# Designing a minibinder against an SCP domain-containing protein

The target was an SCP domain-containing protein from Mesangiospermae.

Target sequence: MDTSLLIRYQRDKKSCQFADMSSTKYGMNQLWASGIPVTPQAAVESWVEKKKYYNNVNNTCAPHHNCGVYKQVVWRNSTEVGCAQAKCSKDHVTLIICLYYPPGNVIGQKPY

Starting binder: MIETYQLYVRRRDPRDPDSPPRWRPQGSVAFDLDAPGGDRRQEHLERIRAIARAHFGVRDEDIRLERL

The two are predicted to dock like this:
């Protein structure tokens, strides 16, 4: 894991803003937790739970679910990951962001 | 009990200003309804909607929260 990615992203997110997905070269998962404490580990675990909705044979996701967060976590070609946590005391929200490199969820490809 | 939602925001791609606005997934949202003295569901959702409106510069109609 490249901790320099984690440190850079933490510095950029001190203002507790949503990440702009269109401006990054990384795959990204984020979680906004309102009124509860959350760690990067817990956020990753919550994304992995979407596995129960994912069908790898067809590369499909159950209706009304989003399997992209799970596929990014397990994406074979994504060899680096860095996560950061920011607390938004003004809004009582905790933001968890994890960046993946190379990015996953490439159209037409499966994570494994 | 923790409820989770998928957040979507409808916005133009800043790299392609000629494209129409599209719904884009922006992450997930979680909160606990069982916390003592805690907020109700709508209070948590409104807090997240307000943050999203301010950050993305969009109207409330451009924000969707779908329960997971």
């Amino acid at each position: 894991m490249d901790t320099s990615l984690l440190i850079r992203y933490q510095r950029d997110k001190k203002s507790c803003q949503f990440a702009d997905m269109s401006s990054t070269k990384y795959g990204m998962n984020q979680l906004w937790a309102s009124g509860i404490p959350v760690t990067p580990q817990a956020a990753v675990e919550s994304w992995v739970e979407k596995k129960k909705y994912y069908n790898n044979v067809n590369n499909t996701c159950a209706p009304h679910h989003n399997c992209g967060v799970y596929k990014q976590v397990v994406w074979r070609n994504s060899t680096e990951v860095g996560c950061a946590q920011a607390k938004c005391s003004k809004d009582h929200v905790t933001l968890i962001i994890c960046l993946y490199y190379p990015p996953g969820n490439v159209i037409g490809q499966k994570p494994y | 009990m923790i409820e989770t939602y998928q957040l979507y925001v409808r916005r133009r791609d800043p790299r392609d200003p000629d494209s129409p606005p599209r719904w884009r997934p922006q992450g997930s949202v979680a909160f606990d309804l069982d916390a003592p003295g805690g907020d109700r569901r709508q209070e948590h959702l409104e807090r997240i909607r307000a943050i999203a409106r301010a950050h993305f510069g969009v109207r409330d109609e451009d924000i969707r929260l779908e329960r997971l």

Every structure and outcome here reflects a computed view of the interface, and none was measured in a laboratory.

## Trial 1: I2Q, Y8A, D13T and L68I

Computed against the starting design, I2Q, Y8A, D13T and L68I together were about flat for binding. On the binder's first strand, Gln2 only grazed target Ile36, where Ile2 had packed, and Ala8 gave up a faint contact with target Asn66. Loop position 13 stayed clear of the target, while Ile68 brushed target Lys50 and His64. These contacts seemed peripheral, and the starting design was kept.

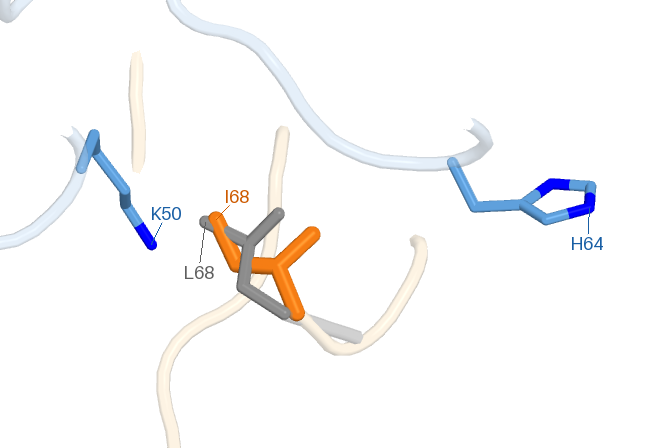
The L68I edit near target Lys50 and His64, with the old side chain gray, the new one orange and target residues blue. Throughout, dashed lines are the polar contacts of just the one model drawn; the text goes by what most predictions agree on, which may be fewer bonds.

## Trial 2: H44Y

Under H44Y, interaction with the target was predicted to be disfavored. His44, on the binder's helix, had hydrogen-bonded to target Ser34 and packed against it. The tyrosine variant could not be placed reliably, so its contacts were unknown, though the longer ring may have been hard to accommodate. His44 stayed.

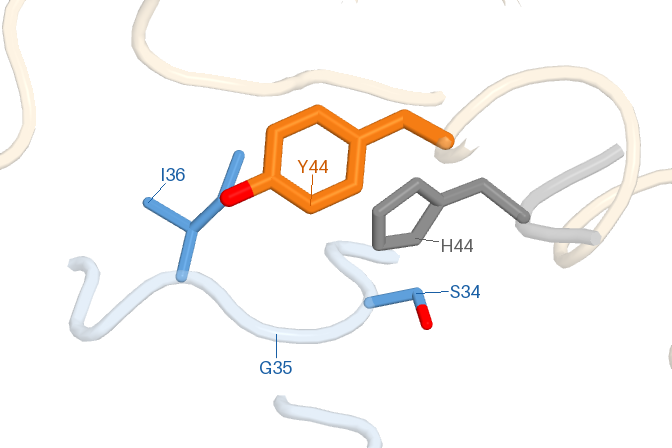
The H44Y edit beside target Ser34, Gly35 and Ile36.

## Trial 3: Q6D

Q6D was classed as strongly affinity-enhancing in the prediction. Gln6, on the binder's first strand, had scarcely reached target Asn66. Asp6 formed a salt bridge with Lys50 on a target helix and a hydrogen bond to the Asn66 backbone. Binder Ser28 also gained a hydrogen bond to target Trp47, and binder Ala30 and Ala35 packed on target Leu31 and Ile36, respectively.

Pairing a carboxylate with the positive lysine probably anchored this side of the interface. This variant became the best design so far.

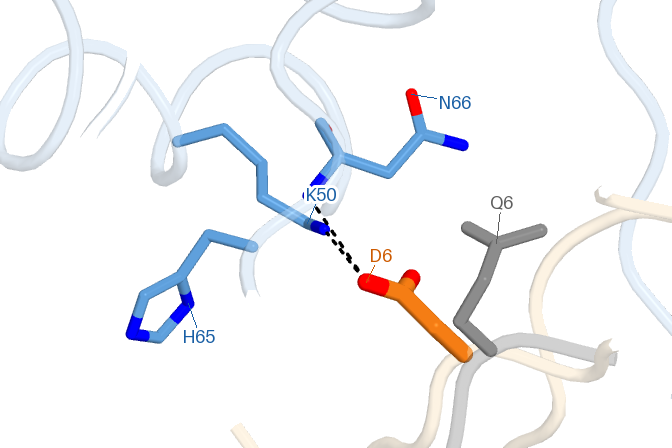
The Q6D edit among target Lys50, His65 and Asn66.

## Trial 4: Y8W

With Y8W, the binder was predicted to be on par with the best design so far. Tyr8, on the first strand, had lightly touched the target loop at His65 and Asn66. The larger Trp8 packed on Asn66, as did binder Pro25. Extra contact with this polar loop apparently added little, and Tyr8 was retained.

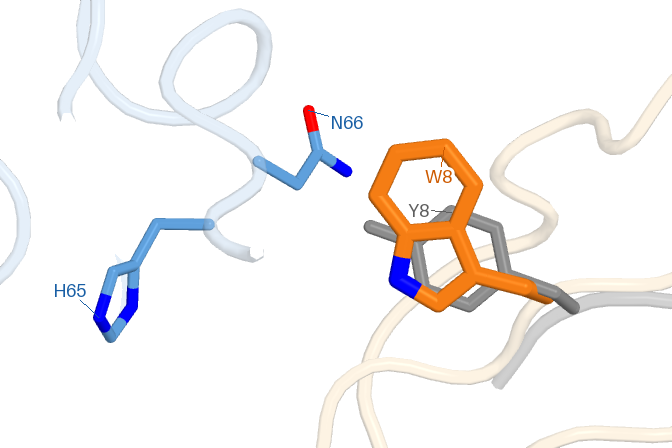
The Y8W edit next to target His65 and Asn66.

## Trial 5: V29A, H44L, R47K and A52L

The variant carrying V29A, H44L, R47K and A52L was predicted to bind much less strongly. On the binder's helix, Leu44 and Lys47 lacked the hydrogen bonds that histidine and arginine had made to target Ser34. Leu52 no longer packed on target Phe18 as alanine had, although Ala29, on the second strand, packed on target Trp32.

The whole binder shifted, losing the backbone hydrogen bond from its Gln26 to target Gln30 and the packing of its Leu7 on Phe18. No single edit could be blamed, and all were discarded.

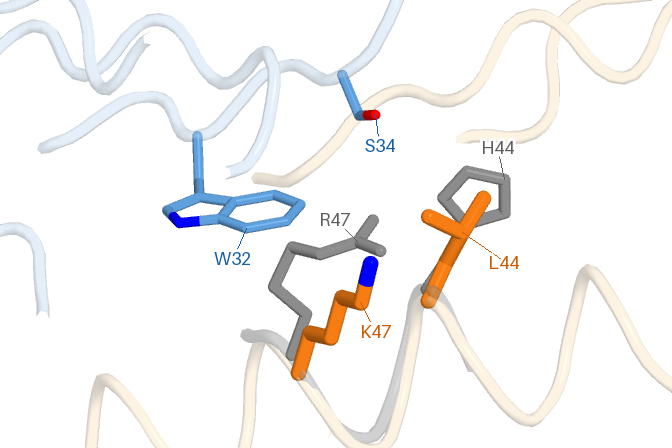
The R47K and H44L edits near target Trp32 and Ser34, with the old binder laid onto the new pose.

## Trial 6: V29L

V29L was expected to make the binder bind worse. On its second strand, Leu29 packed on target Trp32, which valine had only skimmed. Binder Asp32 gained packing on target Ile36, while binder Arg47 lost it on target His92. These contacts did not clearly explain the decline, but valine's beta-branched side chain generally suits a strand better than leucine's. Val29 remained.

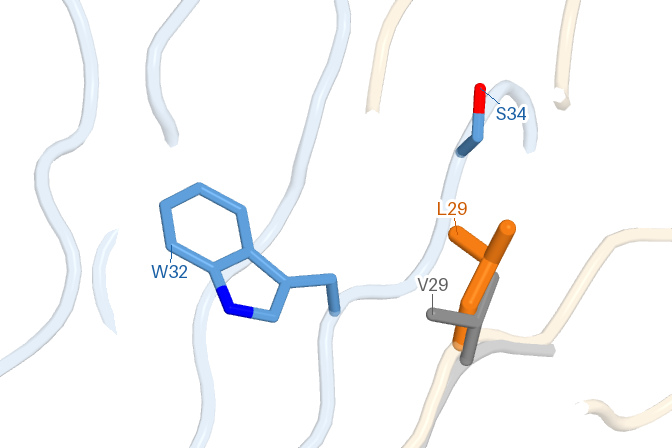
The V29L edit beside target Trp32 and Ser34.

## Trial 7: L68V

Relative to the best design so far, L68V was computed to be roughly flat for binding. The binder's last residue packed on target Lys50 as either leucine or valine. The shorter hydrophobic side chain seemed sufficient but offered no advantage, so Leu68 was kept.

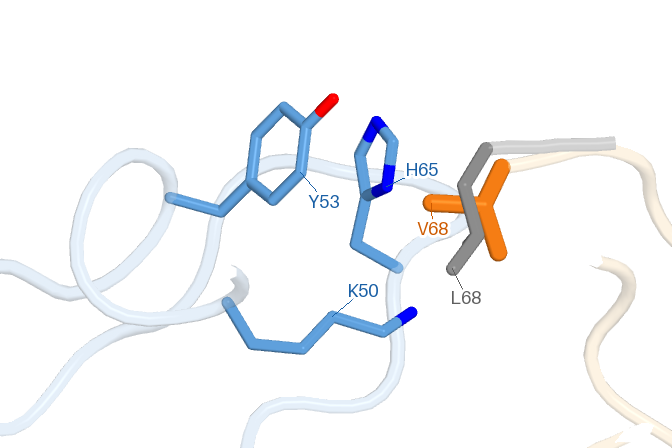
The L68V edit near target Lys50, Tyr53 and His65.

## Trial 8: I2V, P21I, D32Y and H55S

Under I2V, P21I, D32Y and H55S, the modelled interaction was favored. Binder Val2 packed on target Ile36, and Tyr32 extended the second strand's backbone pairing with target Ser34; neither position had held a steady contact in the design being edited. Loop position 21 remained away from the target. On the helix, Ser55 gave up histidine's packing on target Gln17 but still packed on target Phe18 and hydrogen-bonded to its backbone.

Binder Val29 now packed on target Phe18 and Trp32, and binder Arg11 formed a salt bridge with target Asp20, although binder Ser28, Ala30 and Phe31 lost some contacts. Credit belonged to the group, and all four edits were carried forward.

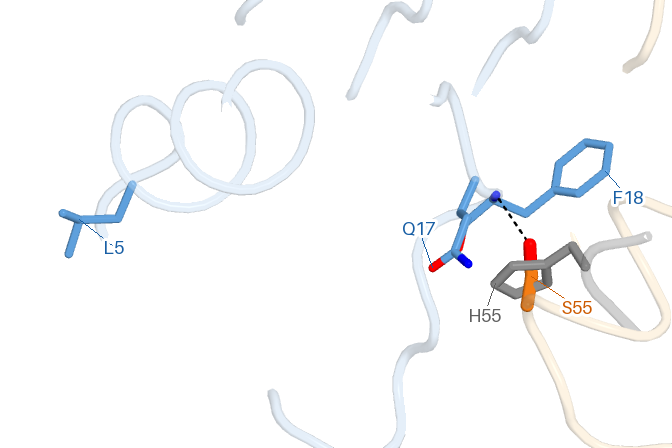
The H55S edit with target Leu5, Gln17 and Phe18.

## Trial 9: I48H, A52V, F56V and L68R

The combination of I48H, A52V, F56V and L68R was classed as sharply reducing predicted affinity. Binder Ile48, Ala52 and Phe56 had formed a hydrophobic helix face against target Phe18, with Ile48 also on target Trp32. Terminal Leu68 had just reached target Lys50 and His65.

No dependable pose emerged. Reshaping that helix face, or bringing arginine near a lysine, could have been responsible. None of the edits was kept.

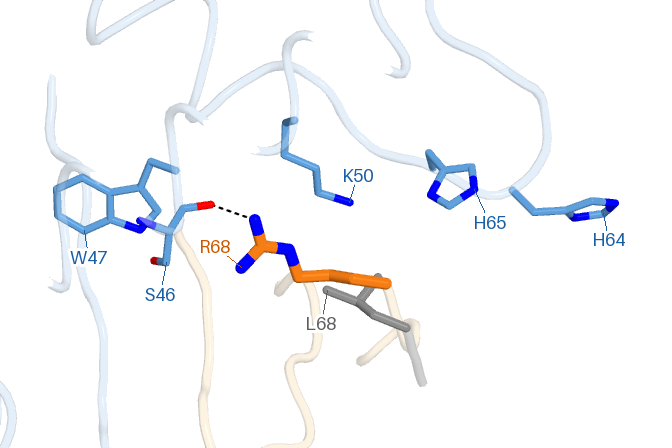
The L68R edit with target Ser46, Trp47, Lys50, His64 and His65.

## Trial 10: V29P

V29P likely made a far poorer binder, according to the prediction. Val29 had packed on target Phe18 and Trp32, whereas Pro29 hardly touched Trp32. Neighboring binder Ser28 lost its backbone hydrogen bonds to target Gln30 and Trp32, and new contacts from binder His44 and Ser55 did not compensate. Proline's constrained ring and missing amide hydrogen probably distorted the pairing strand. Valine was retained.

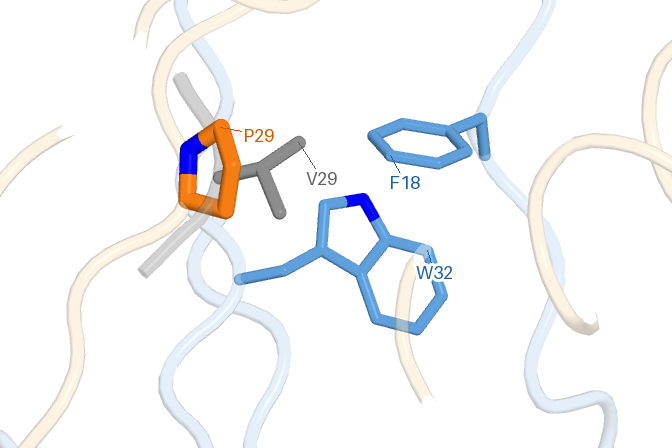
The V29P edit beside target Phe18 and Trp32.

## Trial 11: D6Q

The D6Q variant was predicted to bind much more weakly than the best design so far. Restoring glutamine to the binder's first strand traded the salt bridge with target Lys50 for a hydrogen bond to target Asn66. This mirrored trial 3 in a newer background and suggested that a neutral polar group could not replace the charge. Asp6 stayed.

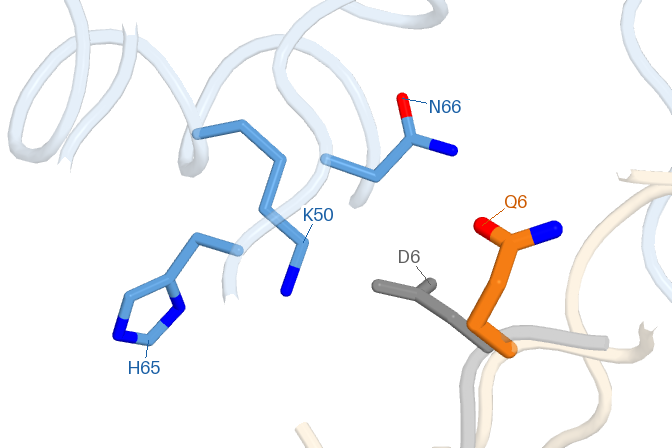
The D6Q edit among target Lys50, His65 and Asn66.

## Trial 12: S55Y

S55Y was expected to make binding far worse. On the binder's helix, Tyr55 kept serine's contacts with target Phe18, added packing on target Gln17 and hydrogen-bonded to the backbone of target Ala19. Despite some gains along the second strand, binder Val29 came off Phe18, binder Val2 left target Ile36, and the salt bridge from binder Arg11 to target Asp20 disappeared. The bulky ring may have changed how the binder sat, and the edit was dropped.

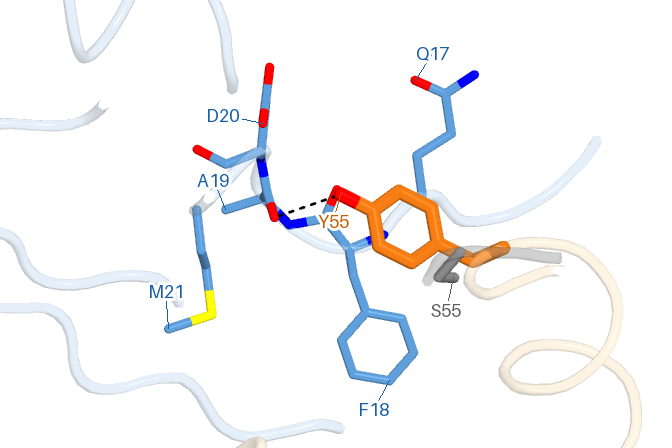
The S55Y edit along the target stretch from Gln17 to Met21.

## Trial 13: S55D

S55D was computed to be strongly negative for binding. Like serine, Asp55 packed on target Phe18 and hydrogen-bonded to its backbone; like tyrosine, it also reached target Gln17. Binder Val29 lost its packing on both Phe18 and target Trp32, and binder Phe56 left target Asp20.

A neutral aromatic and an acid had now caused similar rearrangements, suggesting that size mattered more than charge alone. Ser55 was kept.

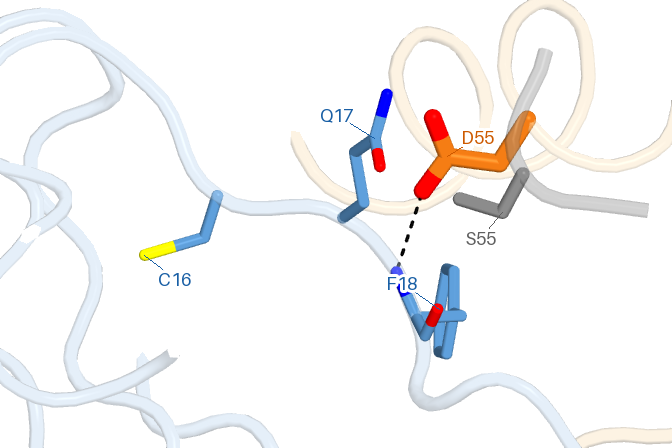
The S55D edit beside target Cys16, Gln17 and Phe18.

## Trial 14: A30G

Under A30G, the predicted interaction was heavily disfavored. Gly30, on the binder's second strand, preserved alanine's backbone hydrogen bonds to target Trp32 and Ser34. However, binder Val29 and Ile48 stopped packing on Trp32, despite gains elsewhere at target Ser34 and Ile36. Glycine's flexibility may have loosened the strand and the hydrophobic cluster beside it. Ala30 remained.

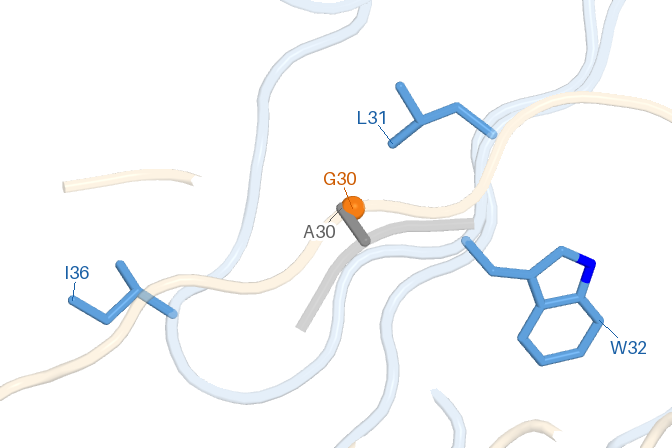
The A30G edit near target Leu31, Trp32 and Ile36.

## Trial 15: D6Y

D6Y was classed as strongly affinity-reducing in the prediction. Binder Tyr6 packed on target Asn66 but could not reproduce aspartate's salt bridge with target Lys50. Scattered gains elsewhere did not offset the loss. With both glutamine and tyrosine falling well short, negative charge was the likeliest reason to prefer Asp6, which was retained.

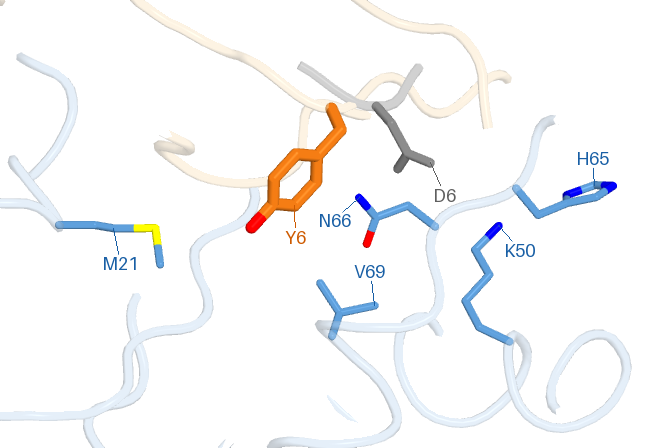
The D6Y edit with target Met21, Lys50, His65, Asn66 and Val69.

## Trial 16: S28L

With S28L, the design was predicted to be a better binder. Leu28 kept the second strand's backbone hydrogen bonds to target Gln30 and Trp32 while adding packing on Ser46 and Trp47 of the target helix. Binder Tyr8 also settled against target Asn66. Leucine probably covered nonpolar surface on Trp47 that serine had left open. This variant became the best design so far.

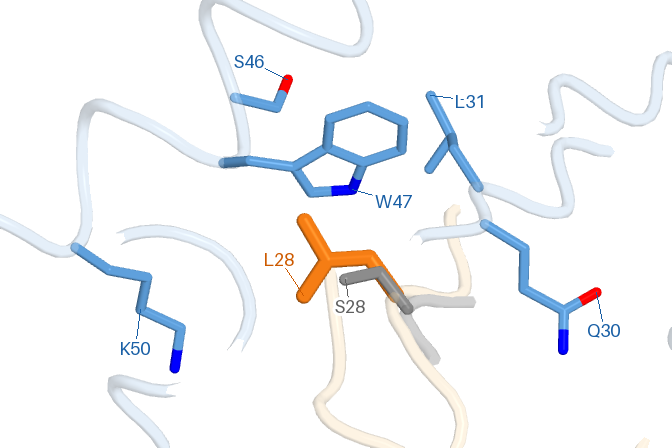
The S28L edit among target Gln30, Leu31, Ser46, Trp47 and Lys50.

## Trial 17: G27E, A30L, R47L and S55K

The variant with G27E, A30L, R47L and S55K was predicted to bind far less strongly, and it had no trustworthy pose. Binder Gly27 and Arg47 had made only marginal contact with target Gln30 and Asp91, respectively. Binder Ala30 had paired with the target strand, and Ser55 had rested against target Phe18. Crowding at either of those small residues was plausible, but the edits could not be separated. All were discarded.

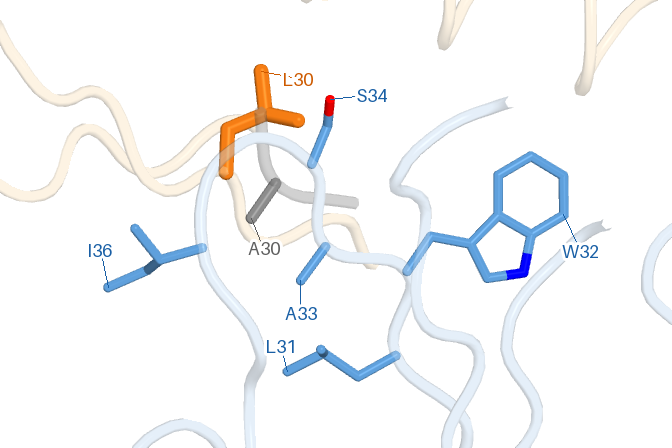
The A30L edit beside target Leu31, Trp32, Ala33, Ser34 and Ile36.

## Trial 18: I51V

I51V was expected to make little difference to binding. On the binder's helix, valine packed on target Phe18 and Trp32 just as isoleucine had. The cluster apparently tolerated one carbon fewer here, and Ile51 was kept.

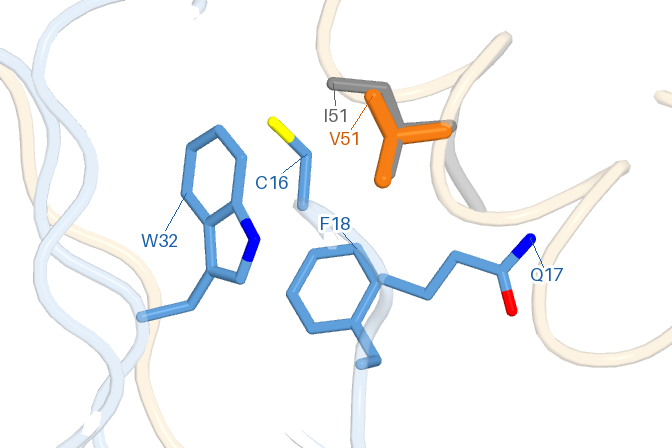
The I51V edit with target Cys16, Gln17, Phe18 and Trp32.

## The final design

The best design overall came from trial 16 and carried I2V, Q6D, P21I, S28L, D32Y and H55S. Its interface was modelled with confidence, and it was predicted to bind far better than the starting design.

Final binder: MVETYDLYVRRRDPRDPDSPIRWRPQGLVAFYLDAPGGDRRQEHLERIRAIARASFGVRDEDIRLERL

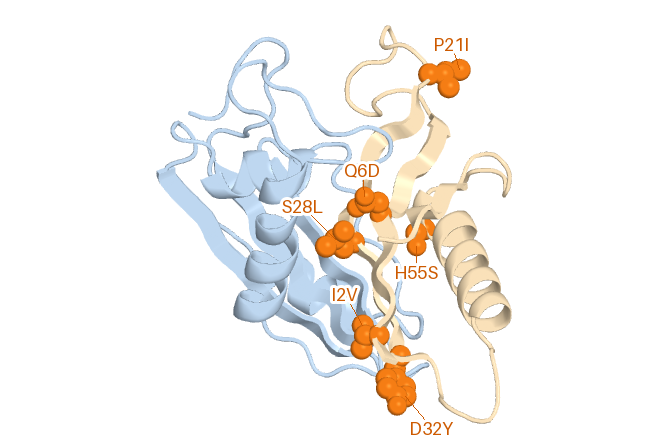
The whole final complex, with the target pale blue, the binder pale orange and side chains that differ from the start as orange spheres.

## What this target wants from a binder

The predictions favored an acidic residue at binder position 6, facing target Lys50. They also favored a well-formed binder strand pairing with target Gln30, Trp32 and Ser34, with leucine at 28 against target Trp47, valine at 29 and alanine at 30.

Target Phe18 and Trp32 anchored a hydrophobic cluster that included binder Leu7, Val29, Ile48, Ile51, Ala52 and Phe56, with a small serine preferred at 55. Binder Arg11 added a salt bridge to target Asp20, while conservative changes at binder positions 8, 51 and 68 mattered little.

The predictions argued against removing the charge at 6, placing leucine or proline at 29, glycine at 30, tyrosine at 44, or tyrosine or aspartate at 55. Added contacts at one position were no guarantee of improvement, especially when strand pairing or packing around the target's aromatic residues was lost.